Q: What surface of the target does this binder cover?

A: Mostly β-strands and their neighboring loops, a mix of nonpolar, polar and charged side chains on a putative two-component sensor kinase from Bifidobacteriaceae. Every structure and binding effect discussed here is computed, not measured.

Q: Here is the target: MRQPAVPAEVGIAAQRAGLQSLIDEEESRLEALGFTGDNLLAEPCRPLTPETMRLLAGLLEELYANIANHADPGEWYAICVTFDTDAIHVSASDTIASDDTRLGLGSGLDRYRTIIETCGGTFQTHTEQAHWQLEAVIPINGDR

And the starting 90-residue minibinder: MERPERSLAPIALMFENSVTYTYQYVLVVLEVVRDFMRENPDPSPENREDARRILALGLELLEQFPEEPDDETRELIRDARRILRALRAA

Modelled complex:
């Protein structure tokens, strides 16, 4: 069995920095489109597997795309990513734009719901009037 | 205005409408409000009300979690309680 050469604290810091860079880039793109919002990222409790990192990064990219394509830029949005020993928690909220226009392919969020629920996580969305919310829990796989 | 005060509304909306609360999530939100109040000791009425509601809810939720706070978390909780008392007294 191969052991990682990098100490856990260095790996966690690198992963947090990579996630922060992703979030900063997405926030900048939304700001160019006129959005303002909160983008909160905590630090992982332990190193994430590459598979879990790819899943989290993909979910975040899809969330930011969803905001860009469907949310009202005149209203604030919020995204919060936090970590427990056994799970990643992602919360998001925005206001749906009043003009109901199609902007291309349908939402990719259904794909992430399937992936996350297949892993044993949870994925819930809710719309009430114009307010949209998402809560996702991605299990941190301790196997391997 | 040269330096408009940020809005707490997005965090308040997200936090108050959440279905699931976890220990770290509550702590992150409380930290945002604590830091906001440190930088803005006399916030707008809207931000003041949002801060009050977030702090009250977050501190109540923390009582339900079994985790033992570390030193930083104990400091955050003390700060949040102090700020909430001040907001209620004014």
């Amino acid at each position: 069995m191969r052991q990682p050469a990098v100490p856990a604290e260095v790996g966690i810091a690198a992963q947090r920095a990579g996630l922060q860079s992703l979030i900063d880039e997405e926030e900048s793109r939304l700001e160019a489109l006129g959005f303002t919002g909160d983008n909160l990222l905590a630090e992982p409790c332990r190193p994430l597997t590459p598979e879990t990192m790819r899943l989290l990064a993909g979910l975040l990219e899809e969330l930011y795309a969803n905001i860009a394509n469907h949310a009202d830029p005149g209203e604030w949005y919020a995204i919060c990513v936090t970590f427990d020993t056994d799970a990643i928690h992602v919360s998001a909220s925005d206001t749906i734009a009043s003009d109901d226009t199609r902007l291309g392919l349908g939402s990719g969020l259904d794909r992430y719901r399937t992936i996350i629920e297949t892993c044993g996580g949870t994925f819930q969305t809710h719309t009430e009037q114009a307010h949209w919310q998402l809560e996702a829990v991605i299990p941190i796989n301790g196997d391997r | 205005m040269e330096r408009p005060e940020r809005s707490l509304a997005p965090i308040a909306l997200m936090f108050e409408n959440s279905v699931t609360y976890t220990y770290q999530y509550v702590l992150v939100v409380l930290e945002v409000v604590r830091d906001f109040m440190r930088e803005n000791p006399d916030p707008s009425p809207e931000n003041r009300e949002d801060a009050r509601r977030i702090l009250a809810l977050g501190l109540e939720l923390l009582e339900q979690f079994p985790e033992e706070p570390d030193d930083e978390t104990r400091e955050l909780i003390r700060d949040a309680r102090r700020i909430l008392r001040a907001l209620r007294a004014a």

Would isoleucine in place of the binder's Val28 hurt how it sticks?

A: No, it should help, and it carries forward. In helix 2, valine touches the target's Leu40 and Thr82, while isoleucine here touches only Leu40. The larger nonpolar side chain may fit better, though the contacts don't explain the gain.

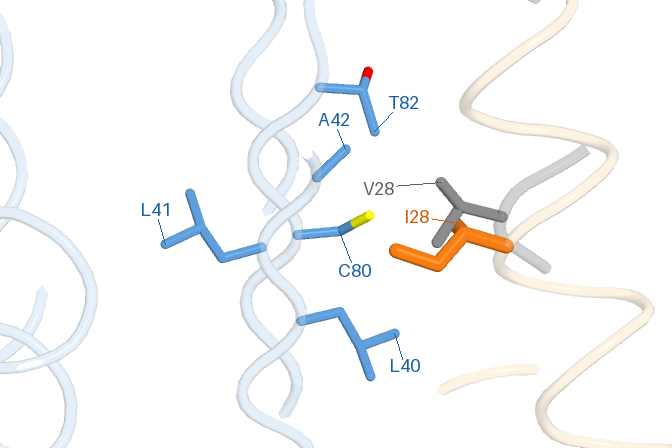
Isoleucine (orange) in place of Val28 (gray), with target residues including Leu40 and Thr82 in blue. Throughout, dashed lines are the polar contacts of just the one model drawn; the text counts only contacts that most of the models share.

Q: If I put leucine in place of Met14, does binding go down?

A: Yes, it's predicted to drop sharply. From helix 1, methionine lies against the target's Ala78, Ser91, Ala92 and Ser93. Leucine adds a backbone hydrogen bond to target Gln133 but loses Ala78, suggesting that methionine's unbranched reach matters.

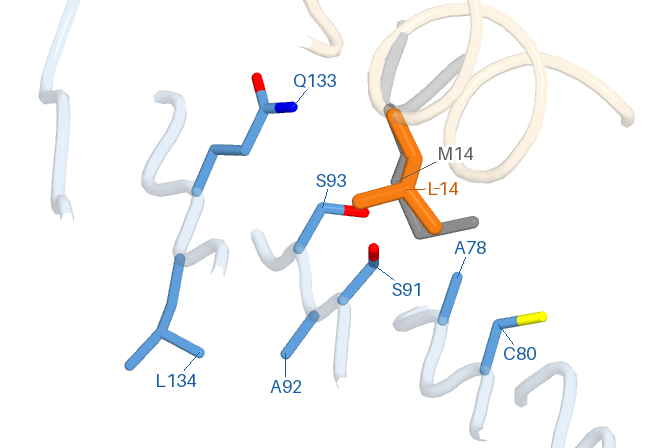
Leucine in place of Met14, near target Ala78, Ser91 and Gln133.

Q: With arginine in place of Met14, which way would binding move?

A: Far downward, most likely. No reliable bound arrangement emerges, so there are no new contacts to compare. Methionine's spot among small, uncharged target residues probably tolerates a charge poorly.

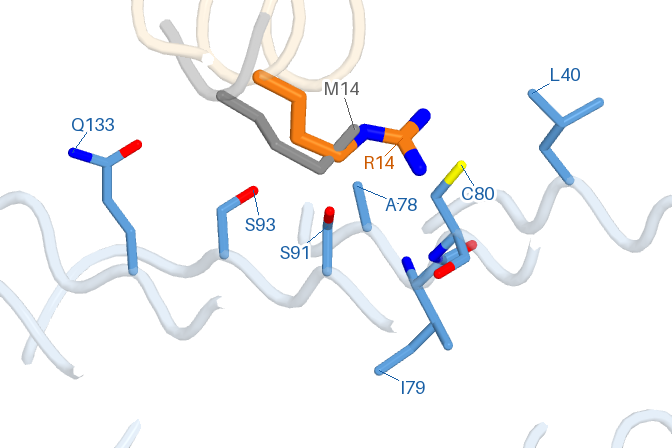
Arginine in place of Met14, near target Ala78, Cys80 and Ser91.

Q: True or false: proline in place of Arg6 binds about as well as the running best?

A: False; predicted binding is far worse. This binder loop position still touches the target's Trp76 but gives up its salt bridge to Asp38. Contacts gained elsewhere apparently can't replace that charge pair.

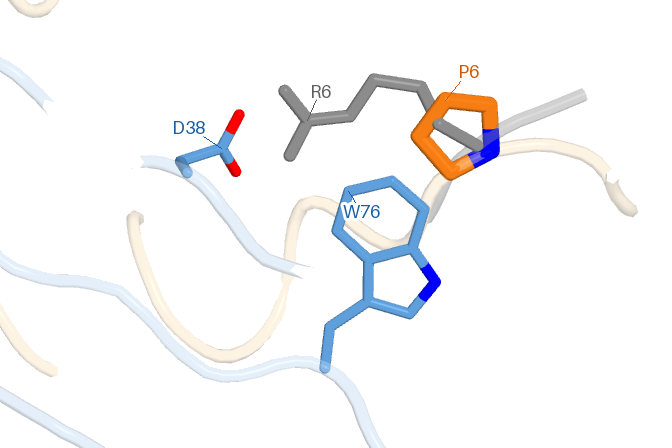
Proline in place of Arg6, near target Asp38 and Trp76.

Q: Is valine in place of Ser7 an improvement or a regression?

A: A predicted regression. Serine only grazes the target's Trp76, while valine rests against it, so the contact itself doesn't explain the loss. A side chain branching so near the backbone may suit this binder loop poorly.

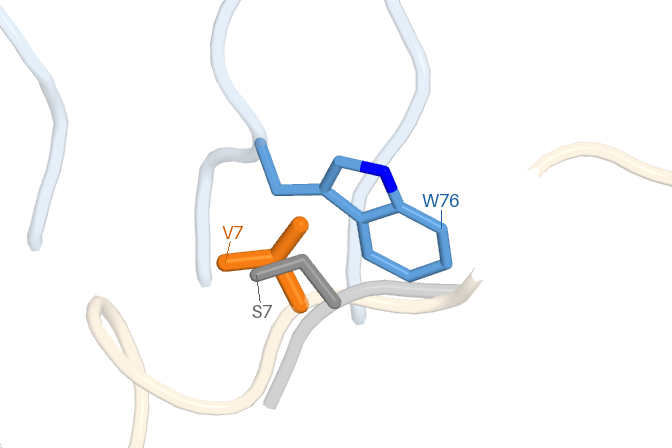
Valine in place of Ser7, beside target Trp76.

Q: What is predicted for lysine in place of Ser18?

A: Decline, and a steep one. The loop serine hardly meets the target's Glu135; lysine forms a salt bridge with it and a hydrogen bond to Ser91. However, backbone hydrogen bonds disappear between binder Thr20 and target Glu135, and between binder Pro10 and target Ser93. Accommodating the long side chain may pull the backbone away.

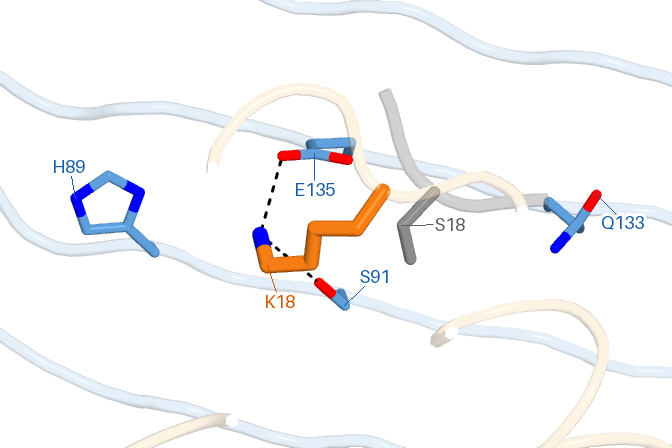
Lysine in place of Ser18, near target Ser91 and Glu135.

Q: Would asparagine in place of Ser7 hurt?

A: No, likely no real effect, so serine stays. Asparagine makes fuller contact with the target's Trp76, and helix 1 gains contacts too, but these bring no evident benefit.

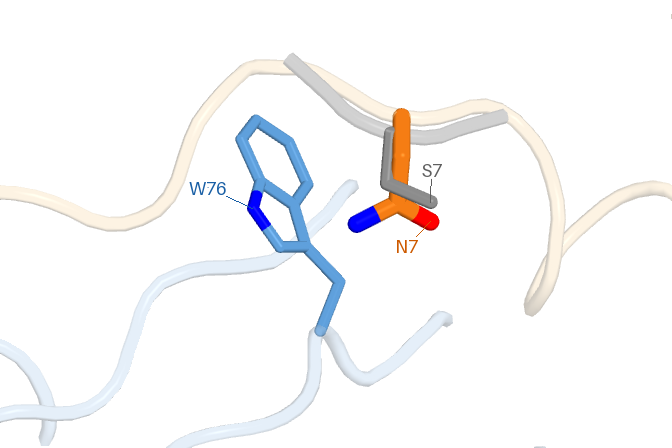
Asparagine in place of Ser7, beside target Trp76.

Q: If I introduce arginine in place of Ser18, does binding fall?

A: Yes, heavily, in the prediction. Arginine turns serine's faint contact with target Glu135 into a salt bridge and hydrogen-bonds to His89 and Ser91. As with lysine, binder Thr20 loses its backbone bond to Glu135, which suggests that bond is worth more than the added charge pair.

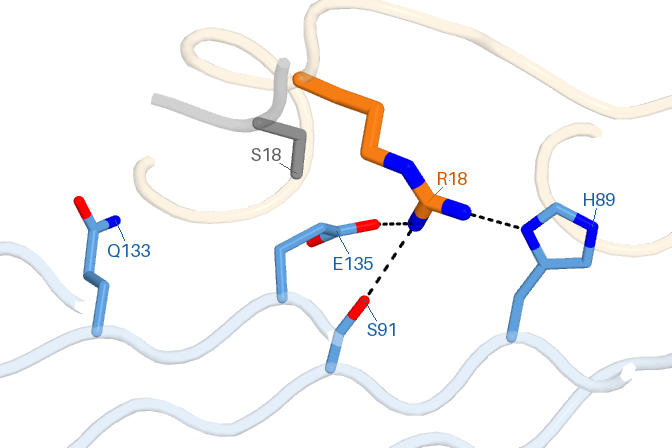
Arginine in place of Ser18, near target His89, Ser91 and Glu135.

Q: Suppose the running best acquires leucine in place of Arg6. Where does binding go?

A: Most likely a long way down. Leucine only brushes the target's Asp38, cannot pair with its charge, and loses the Trp76 contact. Proline also removes the salt bridge, so that is the probable common cause.

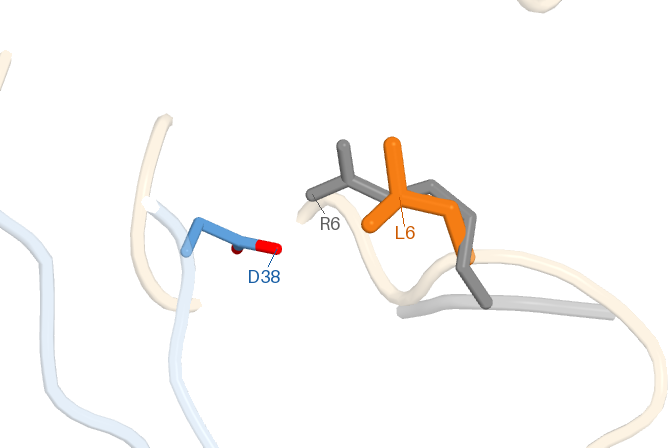
Leucine in place of Arg6, near target Asp38, with the old binder laid onto the new pose.

Q: True or false: tyrosine in place of Asn17 leaves binding about equal?

A: False; it's predicted to bind better and becomes the running best. At this helix 1 position, tyrosine keeps asparagine's contact with target Gln133 and adds a hydrogen bond to Glu128. Its ring plausibly supplies a packing surface while carrying the hydroxyl beyond asparagine's reach.

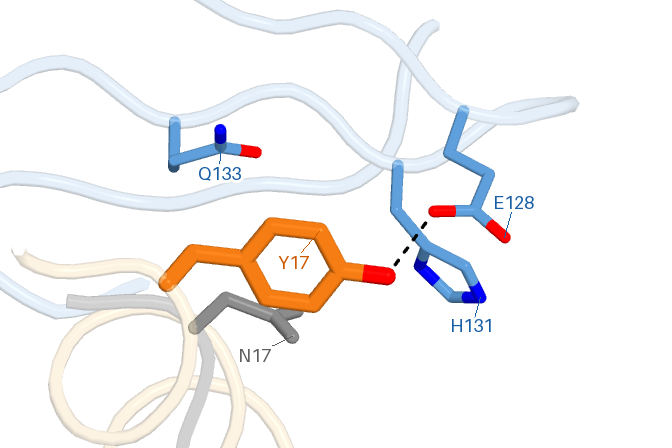
Tyrosine in place of Asn17, near target Glu128, His131 and Gln133.

Q: Is asparagine in place of Gln24 a step forward or back?

A: A predicted step forward, and it is kept. In helix 2, glutamine touches the target's Thr82 and Phe83 and hydrogen-bonds to the backbones of Glu43 and Phe83. Asparagine retains the Phe83 bond and settles against Asp84, making a backbone hydrogen bond there. Binder Ser18 and Thr22 also gain hydrogen bonds to target Glu135 and Asp84, respectively, so the shorter side chain may let the neighboring loop sit closer.

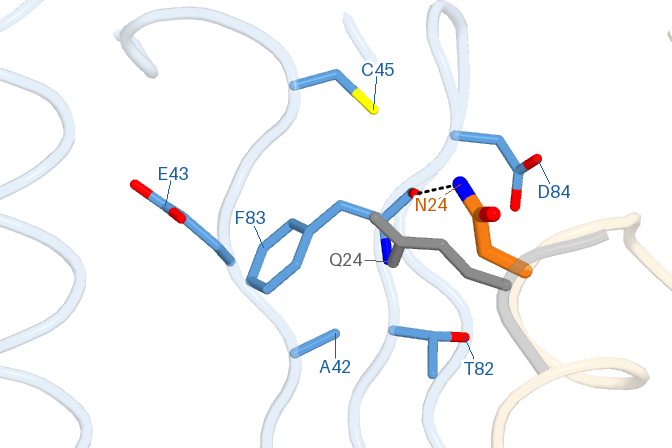
Asparagine in place of Gln24, near target Glu43, Phe83 and Asp84.

Q: What effect is expected from glutamine in place of Ser7?

A: None. Serine already rests on the target's Trp76 in the running best, and it stays. Glutamine adds a hydrogen bond to that tryptophan's backbone, perhaps merely replacing one with water.

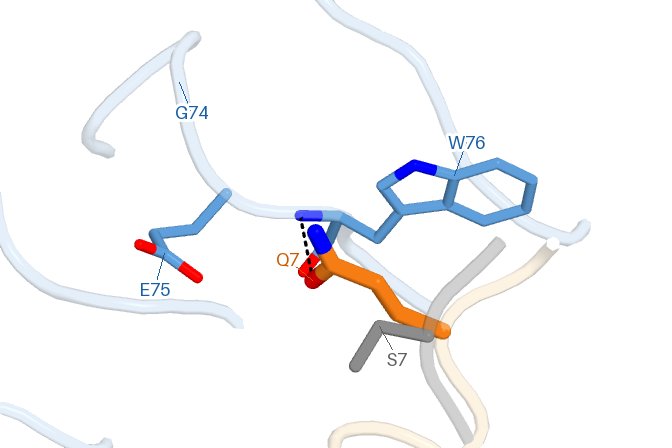
Glutamine in place of Ser7, near target Gly74, Glu75 and Trp76.

Q: In this round, would proline in place of Leu8 hurt?

A: Yes, it's predicted to hurt. Neither residue has a lasting contact with the target, but the binder shifts, and its Arg6 loses the salt bridge to target Asp38 while its Ser7 leaves Trp76. Proline's constrained backbone may reshape the start of helix 1.

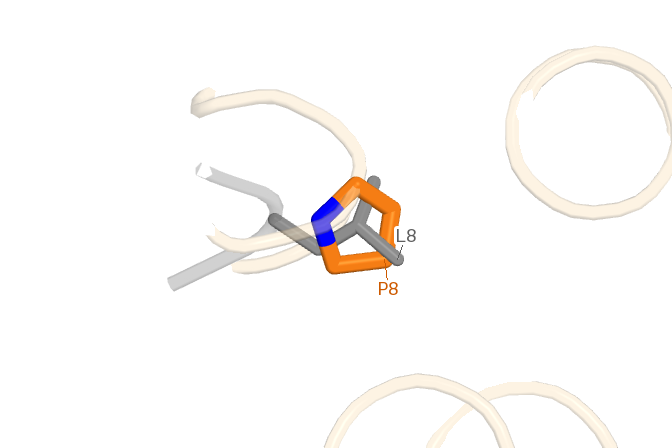
Proline in place of Leu8, with the old binder laid onto the new pose.

Q: With tyrosine in place of Pro10, does binding go down?

A: Yes, a large drop is expected. This helix 1 proline nestles against the target's Trp76, Tyr77 and Ala78, with a backbone hydrogen bond to Ser93. Tyrosine trades Ala78 and Ser93 for contact with Asp94 and hydrogen bonds to Glu75 and Thr95. It is probably too bulky for proline's seat.

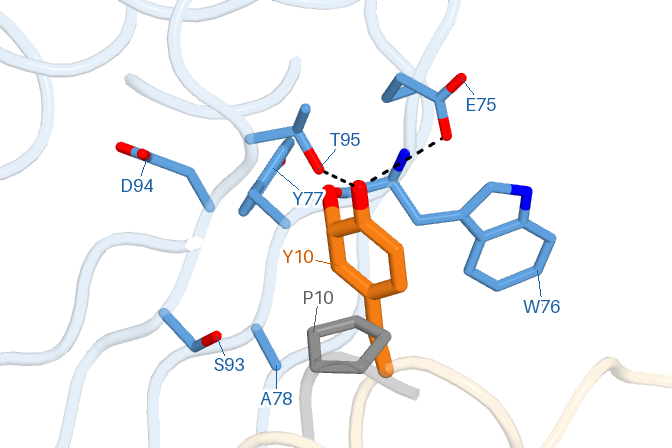
Tyrosine in place of Pro10, near target Glu75, Trp76, Tyr77 and Thr95.

Q: Which direction would tyrosine in place of Asn24 take binding?

A: Sharply downward, most likely. The hydrogen bonds to target Phe83 and Asp84 vanish, and the ring only skims Thr82 and Phe83. This site seems to favor an amide that can bond to the target's backbone.

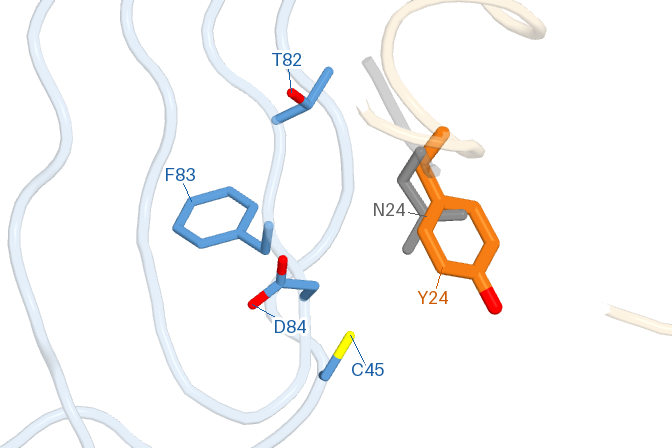
Tyrosine in place of Asn24, near target Thr82, Phe83 and Asp84.

Q: True or false: phenylalanine in place of Tyr25 roughly matches the running best?

A: True, by prediction, so tyrosine stays. From helix 2, either ring lies against the target's Cys80, His89 and Ser91. Only tyrosine hydrogen-bonds to Ser91, so its hydroxyl appears dispensable.

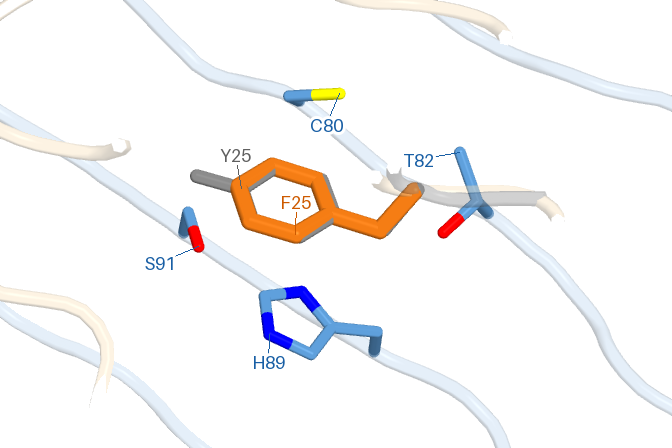
Phenylalanine in place of Tyr25, near target Cys80, His89 and Ser91.

Q: Which design comes out best overall?

A: The one carrying three substitutions: isoleucine in place of Val28, tyrosine in place of Asn17 and asparagine in place of Gln24. It is predicted to bind far better than the start, with a confidently modelled interface.

Its sequence is: MERPERSLAPIALMFEYSVTYTYNYVLIVLEVVRDFMRENPDPSPENREDARRILALGLELLEQFPEEPDDETRELIRDARRILRALRAA

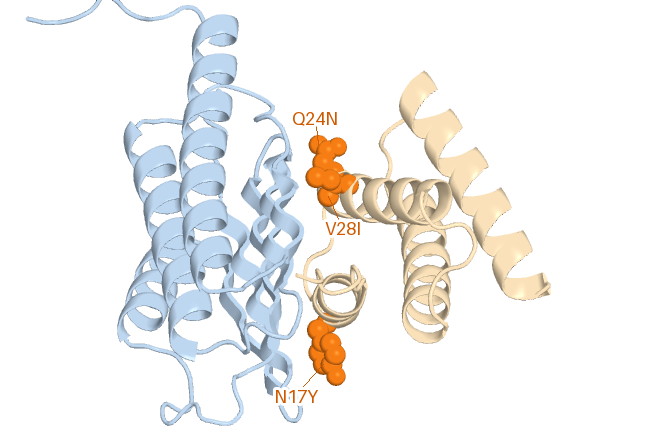
The final complex, with the target pale blue, the binder pale orange and the substituted side chains as orange spheres.

Q: So what does this target want from a binder?

A: The predictions favor a positive charge at binder position 6, where arginine pairs with target Asp38. Along helix 1, they favor compact Pro10 against target Trp76 through Ala78, slender Met14 over the target's small strand residues, and Tyr17 reaching target Glu128. In the following loop, a small Ser18 seems to preserve Thr20's backbone bond to target Glu135.

In helix 2, they favor a short amide at 24 for target Phe83 and Asp84, and isoleucine over valine at 28, which touches target Thr82 in the final design. Either tyrosine or phenylalanine serves at 25, and back in the early loop, position 7 accepts serine, asparagine or glutamine.

They argue against removing the charge at 6, valine at 7, proline at 8, tyrosine's bulk at 10 or 24, leucine or arginine at 14, and long positive side chains at 18. A new hydrogen bond or salt bridge has to be weighed against whatever it displaces.